The target is a bacterial DUF4186 domain-containing protein.

Target sequence: MTIPPRSDPSFQEMMAQRLTALQGSAFRRKFRLSSKLCTYVQQKGIKTIEDHATTFIKQRLQPAFPPKDGKQTPYKGHPVFVAQHATATCCRSCLQKWHHIPKGQTLTDAEVTYIVAFILIWIQHNISSSQPPPLNAP

Starting nanobody, numbered sequentially along the chain: QVQLVESGGGLVQAGDSLRLSCAASGRINSLFTLGWFRQAPGKERERVASISGSGGSTDYADSVKGRFTISRDNAKRTLYLQMNTLKPEDTAVYYCAAEFATVLIYWGQGTQVTVSS

Predicted starting complex, target first:
Amino acid sequence: MTIPPRSDPSFQEMMAQRLTALQGSAFRRKFRLSSKLCTYVQQKGIKTIEDHATTFIKQRLQPAFPPKDGKQTPYKGHPVFVAQHATATCCRSCLQKWHHIPKGQTLTDAEVTYIVAFILIWIQHNISSSQPPPLNAP
Amino acid sequence: QVQLVESGGGLVQAGDSLRLSCAASGRINSLFTLGWFRQAPGKERERVASISGSGGSTDYADSVKGRFTISRDNAKRTLYLQMNTLKPEDTAVYYCAAEFATVLIYWGQGTQVTVSS
Repeated sequence: MTIPPRSDPSFQEMMAQRLTALQGSAFRRKFRLSSKLCTYVQQKGIKTIEDHATTFIKQRLQPAFPPKDGKQTPYKGHPVFVAQHATATCCRSCLQKWHHIPKGQTLTDAEVTYIVAFILIWIQHNISSSQPPPLNAP
Repeated sequence: QVQLVESGGGLVQAGDSLRLSCAASGRINSLFTLGWFRQAPGKERERVASISGSGGSTDYADSVKGRFTISRDNAKRTLYLQMNTLKPEDTAVYYCAAEFATVLIYWGQGTQVTVSS
């Protein structure tokens, strides 16, 4: 799996297209960040949330055969967990089905970076602030 | 999609001041760090200044500290770079940038600043 650099417009377009495709799933499109979780993201800052996401993915999903695969990602309690369910990055079966990342192999550093990017972009699109979103923003 | 459009560049003499503006539109919010970069002919693009999404934290390259000031107006969705005491060494194309963690970076088209001696 080859992942373009973050500054490449094709990477940005690919992420937007894949997030749109995930909205075709009723299960995936129902996930939202509560106001408490939005506040947590804003208080911690997105760099801290990126570090949390990286840690969670490496610990829970990176092994070729994670323990309890399919059941290891909570549904609430952290904005990353909610985002993982929304982006189908919650288990190895979901990664294979939705992101074409094969089961049975340790995730590469590039794959971890890709998964974390999806999680963070979903959070950015779904963050509720004190400002109402404009028509040309999610 | 984030769009960044710089303005305010031009030709000035050493010692002059100039204010650059960057209008931001699209899917951008307080989670982004905004910044100014510059690229002189034959050199690598370098960071000049950055400001956090909340506006509470700024950082500057050593070469511009005390002379340049970055600020943002969230109501106008505009980033500014006030450049005082300009030197010929400041001659470059100046780019506005928006960074989202290590995941995304968006660039403006750039605006030319030329400082004659």

All structures and outcomes here are computed, so statements about binding describe the quality of a predicted interface that no experiment has tested.

## Two phenylalanines

What happens when the binder takes Phe32 to Ser in CDR1 and Phe100 to Leu in CDR3? Predicted affinity falls sharply, and the starting design remains the current lead. Both rings rest against the target's Gln124, and Phe100 also meets its hydrophobic Ile46, Leu120 and Ile121. The variant has no reliable pose. Lost nonpolar surface may be responsible, but neither edit can be singled out.

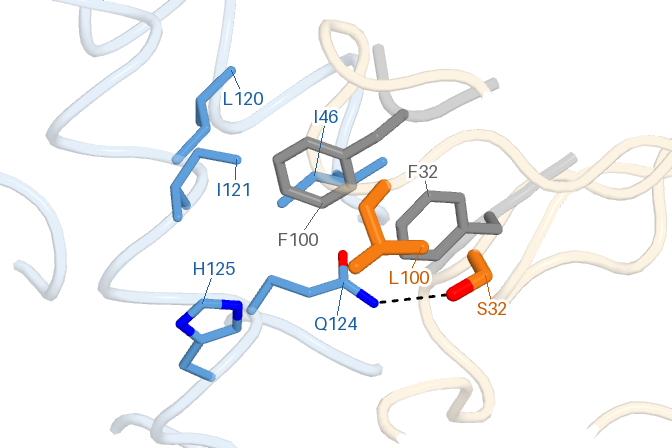
Phe100 to Leu and Phe32 to Ser appear near target Ile46, Leu120, Ile121 and Gln124, with old side chains gray, new ones orange and target residues blue. Throughout, dashed lines are the polar contacts of just the one model drawn; the description keeps to bonds found in a majority of the models.

## Positions 100 and 105

How do Phe100 to Ile and Ile105 to Gln fare in CDR3? They are expected to hurt greatly and are dropped. In the lead, Ile105 lies against target Arg6 and Ser7, and its backbone hydrogen-bonds to Gln12. The variant cannot be placed with confidence. Isoleucine, which branches near the backbone, may fit poorly at 100, or polar glutamine may be a poor substitute at 105.

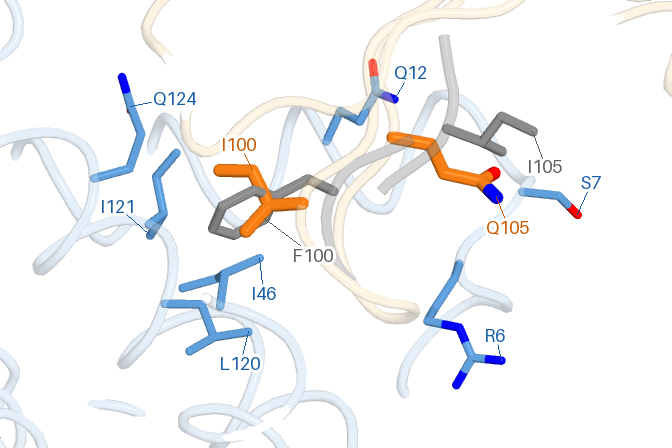
Phe100 to Ile and Ile105 to Gln are shown with target Arg6, Ser7, Gln12, Ile46, Leu120 and Ile121.

## Lysines in CDR1

What do Gly26 to Lys and Arg27 to Lys do? Predicted affinity is essentially unchanged, so the lead stays. Binder Arg27 touches target His125 and makes a backbone hydrogen bond to Gln124, whereas neither lysine finds a lasting partner. The pose moves, and binder Ile105 loses its bond to Gln12. These contacts appear dispensable here.

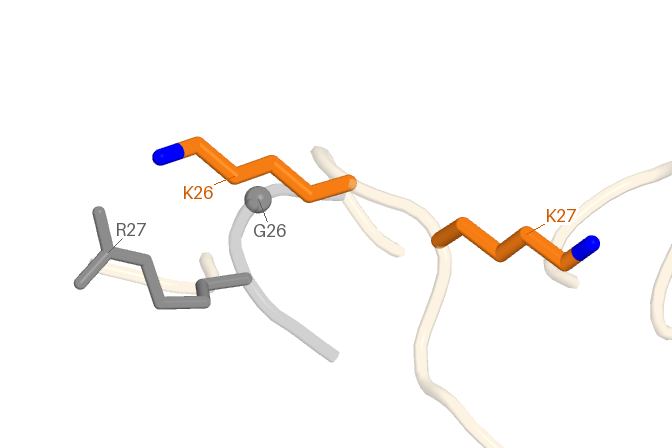
Arg27 to Lys and Gly26 to Lys are shown with the old binder laid onto the new pose and no target residue near enough to draw.

## Polar residues in CDR3

What follows from Glu99 to Gln with Thr102 to Val? Predicted affinity is far lower, and neither edit is kept. The lead's Glu99 forms a salt bridge with target Arg6, while Thr102 hydrogen-bonds to Glu50 through both backbone and side chain. Glutamine lacks the charge and valine lacks the hydroxyl. Either loss could explain why no dependable pose emerges.

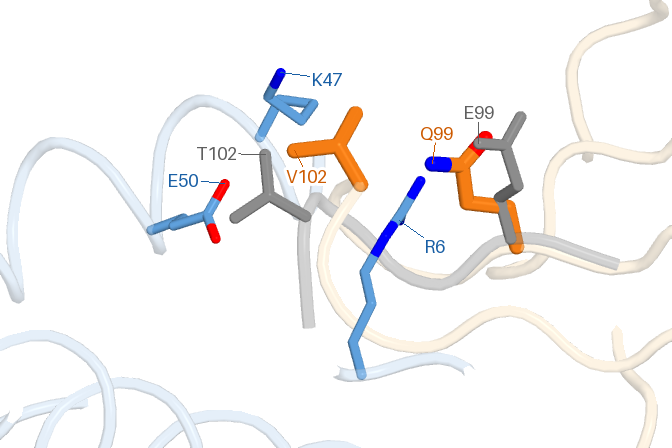
Thr102 to Val and Glu99 to Gln are shown near target Arg6, Lys47 and Glu50, with the variant laid onto the earlier pose.

## Positions 55 and 101

How does the binder respond to Gly55 to Asp in CDR2 and Ala101 to Gly in CDR3? Predicted affinity rises, and this variant becomes the current lead. Position 55 has no stable contact before or after. Ala101 sits against target Ile46 and Glu50 with a backbone bond to Arg6, while Gly101 only grazes the surface. In the adjusted pose, binder Val103 gains contact with Thr113 and Glu50, including a backbone bond to the latter, though it leaves Ile121. Glycine's flexibility may let the loop resettle, but its effect is not isolated.

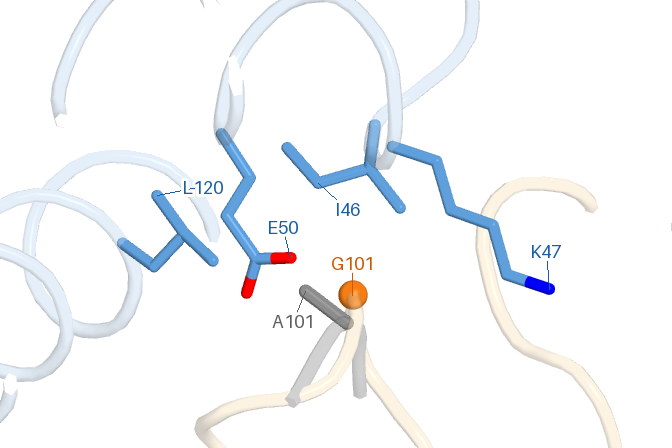
Ala101 to Gly is shown with target Ile46, Lys47, Glu50 and Leu120.

## Positions 28 and 102

What about Ile28 to Lys in CDR1 with Thr102 to Val? This pair is expected to hurt and is set aside. Binder Ile28 only brushes target Pro134 and Leu135, and lysine makes no persistent contact. Val102 keeps the backbone bonds to Arg6 and Glu50 but loses the side-chain bond to Glu50. Both variants carrying Val102 fare poorly, which suggests that this carboxylate prefers a hydroxyl partner.

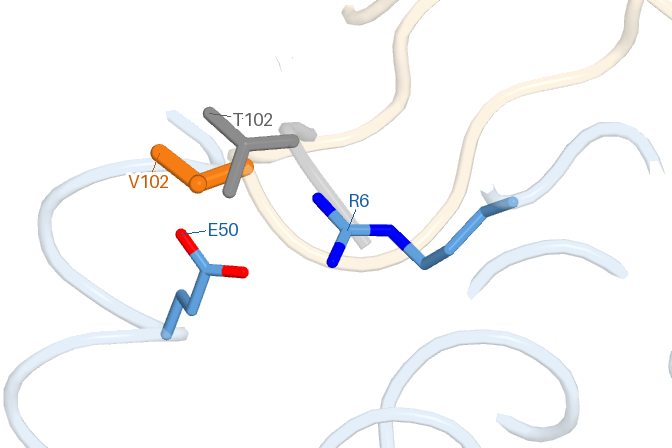
Thr102 to Val is shown beside target Arg6 and Glu50.

## Bulk and charge in CDR3

What is the effect of Val103 to Trp and Leu104 to Lys? Predicted affinity drops steeply, leaving the lead in place. Binder Val103 nestles among target Arg6, Glu50, Thr113, Val116, Ala117 and Leu120, and Leu104 covers Leu120 and Ile121. The variant yields no trustworthy pose. Tryptophan may be too large for its site, and lysine may bring charge too close to a nonpolar surface.

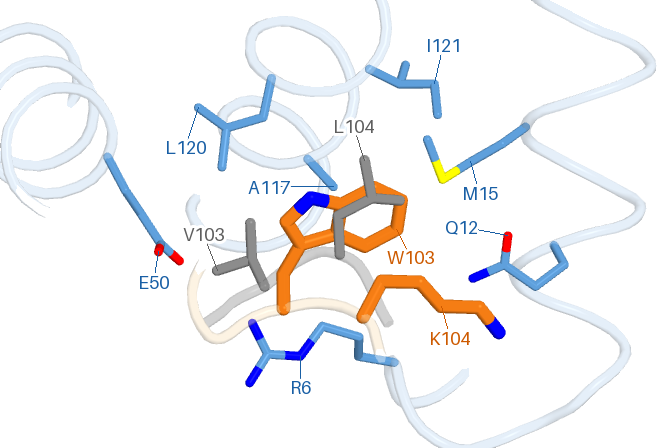
Val103 to Trp and Leu104 to Lys are shown with target Arg6, Glu50, Ala117, Leu120 and Ile121.

## Positions 31 and 103

How do Leu31 to Lys in CDR1 and Val103 to Asn compare with the lead? Their predicted affinity is much lower, and both are discarded. Binder Leu31 leans on target Val41 and Ile127, while Val103 faces a partly hydrophobic site. No convincing pose remains. Polar groups shed water at a cost that such surfaces cannot easily repay, which could apply to either edit.

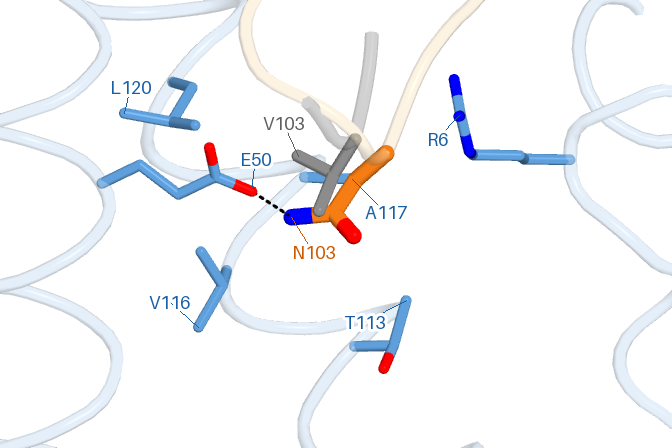
Val103 to Asn is shown among target Arg6, Glu50, Thr113, Val116, Ala117 and Leu120.

## Positions 27 and 30

What comes of Arg27 to Ile and Ser30 to His in CDR1? Predicted affinity falls, so the lead is unchanged. Arg27's faint contact with target Gln124 and His125 disappears, while His30 just reaches Gln42, where serine had no regular partner. As the binder moves, its Ile28 gains Ile127 but Leu31 loses Val41. That displacement may matter more than the edited residues' own contacts.

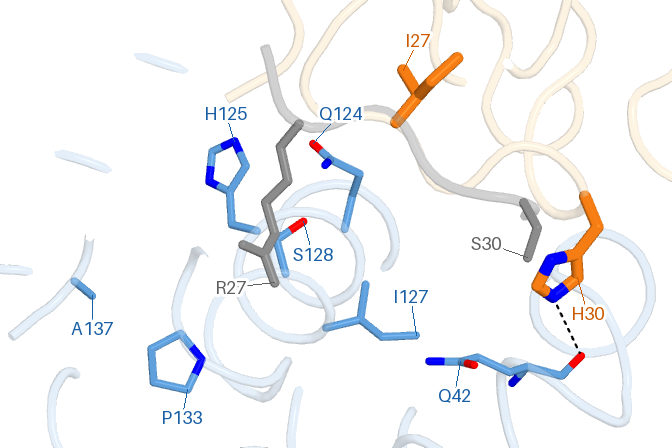
Ser30 to His and Arg27 to Ile are shown near target Gln42, Gln124, His125 and Ile127.

## Valines in CDR1

What happens with Gly26 to Val and Leu31 to Val? The pair is expected to hurt badly and is not carried forward. Binder position 26 still has no firm contact. Leu31 reaches target Val41 and Ile127, but the shorter Val31 only skims Ile46 and Ile127. The pose changes, and binder Tyr106 leaves Gln124. Position 31 seems to need reach as well as hydrophobicity, although losing glycine at 26 could also strain the loop.

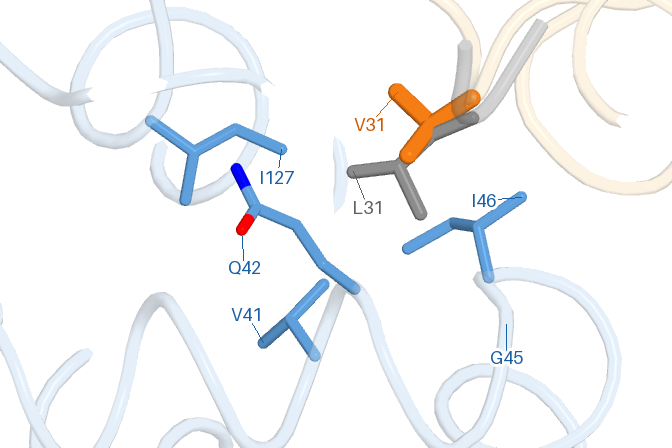
Leu31 to Val is shown with target Val41, Gln42, Ile46 and Ile127.

## Positions 101 and 104

How do Gly101 to Ser and Leu104 to Arg change the picture? Predicted affinity is far lower, and the lead stands. Ser101 turns glycine's light touch into contact with target Ile46 and a hydrogen bond to Glu50. Arg104 bonds to Gln12, Gln124 and His125, keeping leucine's contact with Ile121 but not Leu120. Meanwhile the binder shifts, and its Thr102 and Val103 lose their backbone bonds to Glu50. The new bonds apparently do not make up for the arrangement they replace.

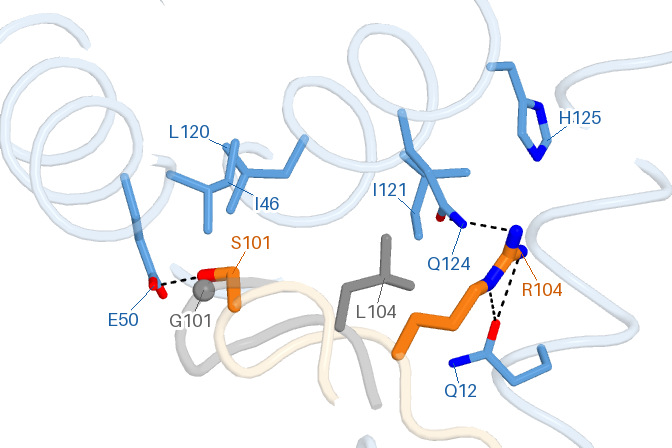
Leu104 to Arg and Gly101 to Ser are shown with target Gln12, Ile46, Glu50, Ile121, Gln124 and His125.

## Positions 100 and 103

What do Phe100 to Leu and Val103 to Ile bring? They are expected to help, and both enter the current lead. Leu100 keeps the ring's contacts with target Ile46, Leu120 and Gln124 and adds Ile121. Ile103 retains valine's neighbors and gains a backbone bond to Arg6. In the new pose, binder Asn29 hydrogen-bonds to Gln124, while Leu104 leaves Leu120 and Ile121. The new side chains may fit the helical surface better together. Leu100 is evidently acceptable here, which casts suspicion on Ser32 in the first variant.

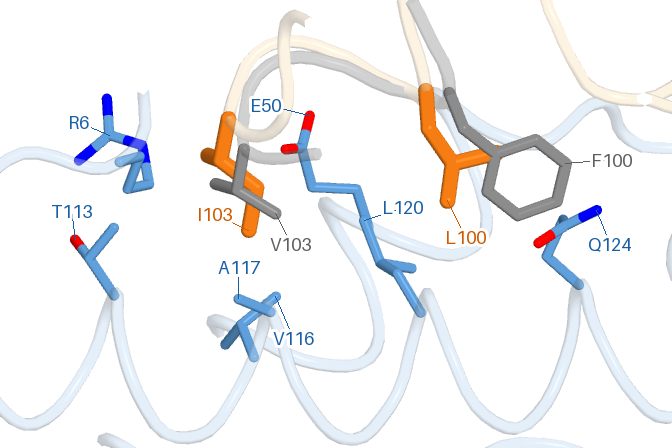
Val103 to Ile and Phe100 to Leu are shown with target Arg6, Glu50, Thr113, Ala117, Leu120 and Gln124.

## Positions 30 and 104

Where do Ser30 to Asn and Leu104 to Val take the design? Predicted affinity is higher, making this variant the current lead. Binder position 30 trades a glancing contact with target Pro132 and Pro134 for one with Gln42. Leu104 rests on Ala117, whereas Val104 hardly reaches Arg6. The pose adjusts so that binder Ile105 meets Met15 and Ala117, and Tyr106 meets Met15, although Ile103 loses Leu120 and its bond to Arg6. Any benefit is probably indirect, perhaps because a smaller residue at 104 makes room for its neighbors.

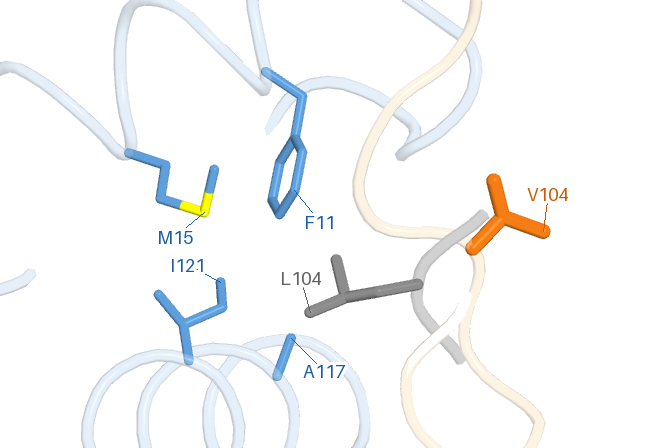
Leu104 to Val is shown near target Phe11, Met15, Ala117 and Ile121.

## Positions 32 and 100

What results from Phe32 to Ser with Leu100 to Tyr? Predicted affinity falls a long way, and neither edit is retained. Ser32 gives up the ring's contact with target Gln124. Tyr100 touches Leu120 and Gln124 but loses leucine's hold on Ile46 and Ile121. The binder moves, weakening Asn29's attachment to Gln124. Both variants with Ser32 do very poorly, hinting that Phe32 matters, though tyrosine's hydroxyl may also be unwelcome.

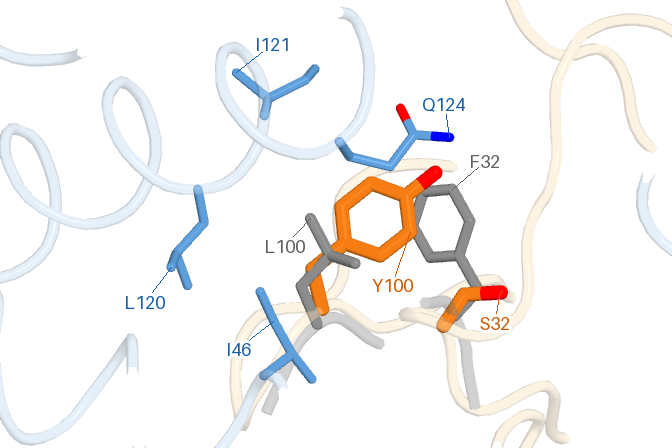
Leu100 to Tyr and Phe32 to Ser are shown with target Ile46, Leu120, Ile121 and Gln124.

## Acidic side chains

How do Leu31 to Glu and Thr102 to Asp fare? They are expected to hurt severely, so the lead carries on. Binder Leu31 contacts target Val41, Gln124 and Ile127, and Thr102 lies against Lys47 while bonding to Glu50. The variant has no credible pose. Glu31 would probably put charge on a hydrophobic patch, and Asp102 could repel Glu50 despite the nearby lysine.

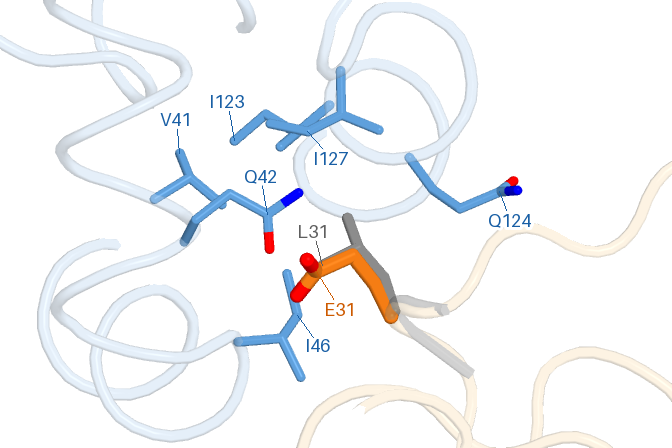
Leu31 to Glu is shown near target Val41, Gln124 and Ile127, with the variant laid onto the earlier pose.

## Earlier residues at 100 and 103

What if Leu100 to Phe and Ile103 to Val restore the original residues? Predicted affinity is lower, and the lead is kept. Phe100 contacts target Ile123 in place of Ile121. Val103 keeps Ala117 and gains Leu120 and Ile121, but leaves Arg6, Glu50, Thr113 and Val116. With the shifted pose, binder Arg27 and Asn29 lose hydrogen bonds to Gln124. The predictions thus prefer Leu100 with Ile103 in both backgrounds, without separating their contributions.

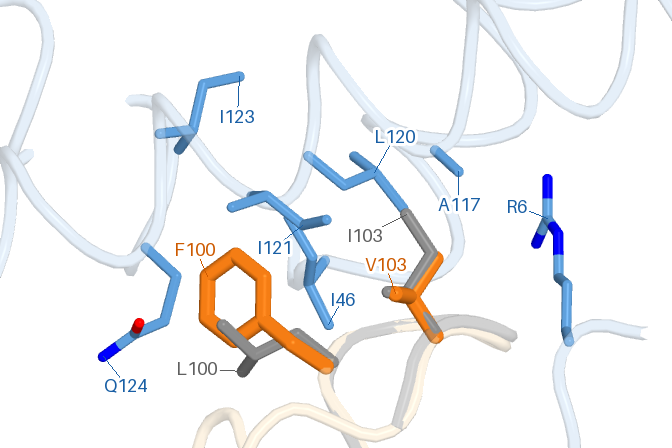
Ile103 to Val and Leu100 to Phe are shown near target Ile46, Ala117, Leu120, Ile121 and Gln124, with the old binder laid onto the new pose.

## What this target wants

The best design carries Ser30 to Asn, Gly55 to Asp, Phe100 to Leu, Ala101 to Gly, Val103 to Ile and Leu104 to Val. Its predicted affinity is far higher than the starting design's, and its interface is modelled with confidence.

Final sequence: QVQLVESGGGLVQAGDSLRLSCAASGRINNLFTLGWFRQAPGKERERVASISGSDGSTDYADSVKGRFTISRDNAKRTLYLQMNTLKPEDTAVYYCAAELGTIVIYWGQGTQVTVSS

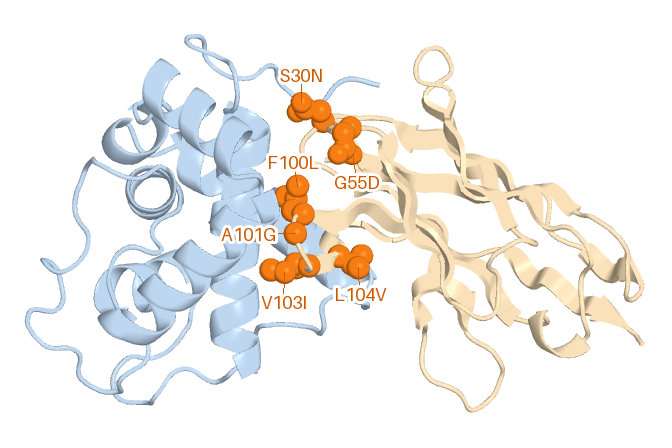
The final complex shows the target in pale blue and the binder in pale orange, with side chains that differ from the start as orange spheres.

The predictions favor aliphatic CDR3 side chains against the target's helices: Leu100 on Ile46, Leu120 and Ile121; Ile103 on Thr113, Val116 and Ala117; and Ile105 on Met15, Ala117 and Ile121. They also favor a hydroxyl at binder position 102 for target Glu50, with glycine at 101 and a compact nonpolar residue at 104.

In CDR1, they favor leucine's reach at 31 toward target Val41 and Ile127, and the Phe32 ring against Gln124. Binder Asn29 and Arg27 add hydrogen bonds around Gln124 and His125, though Arg27 appears replaceable in the starting design.

Because every variant combines edits, the cautions are inferences. The predictions argue against charge or a shorter side chain at binder position 31, serine at 32, valine or aspartate at 102, a very bulky or polar residue at 103, and positive charge at 104.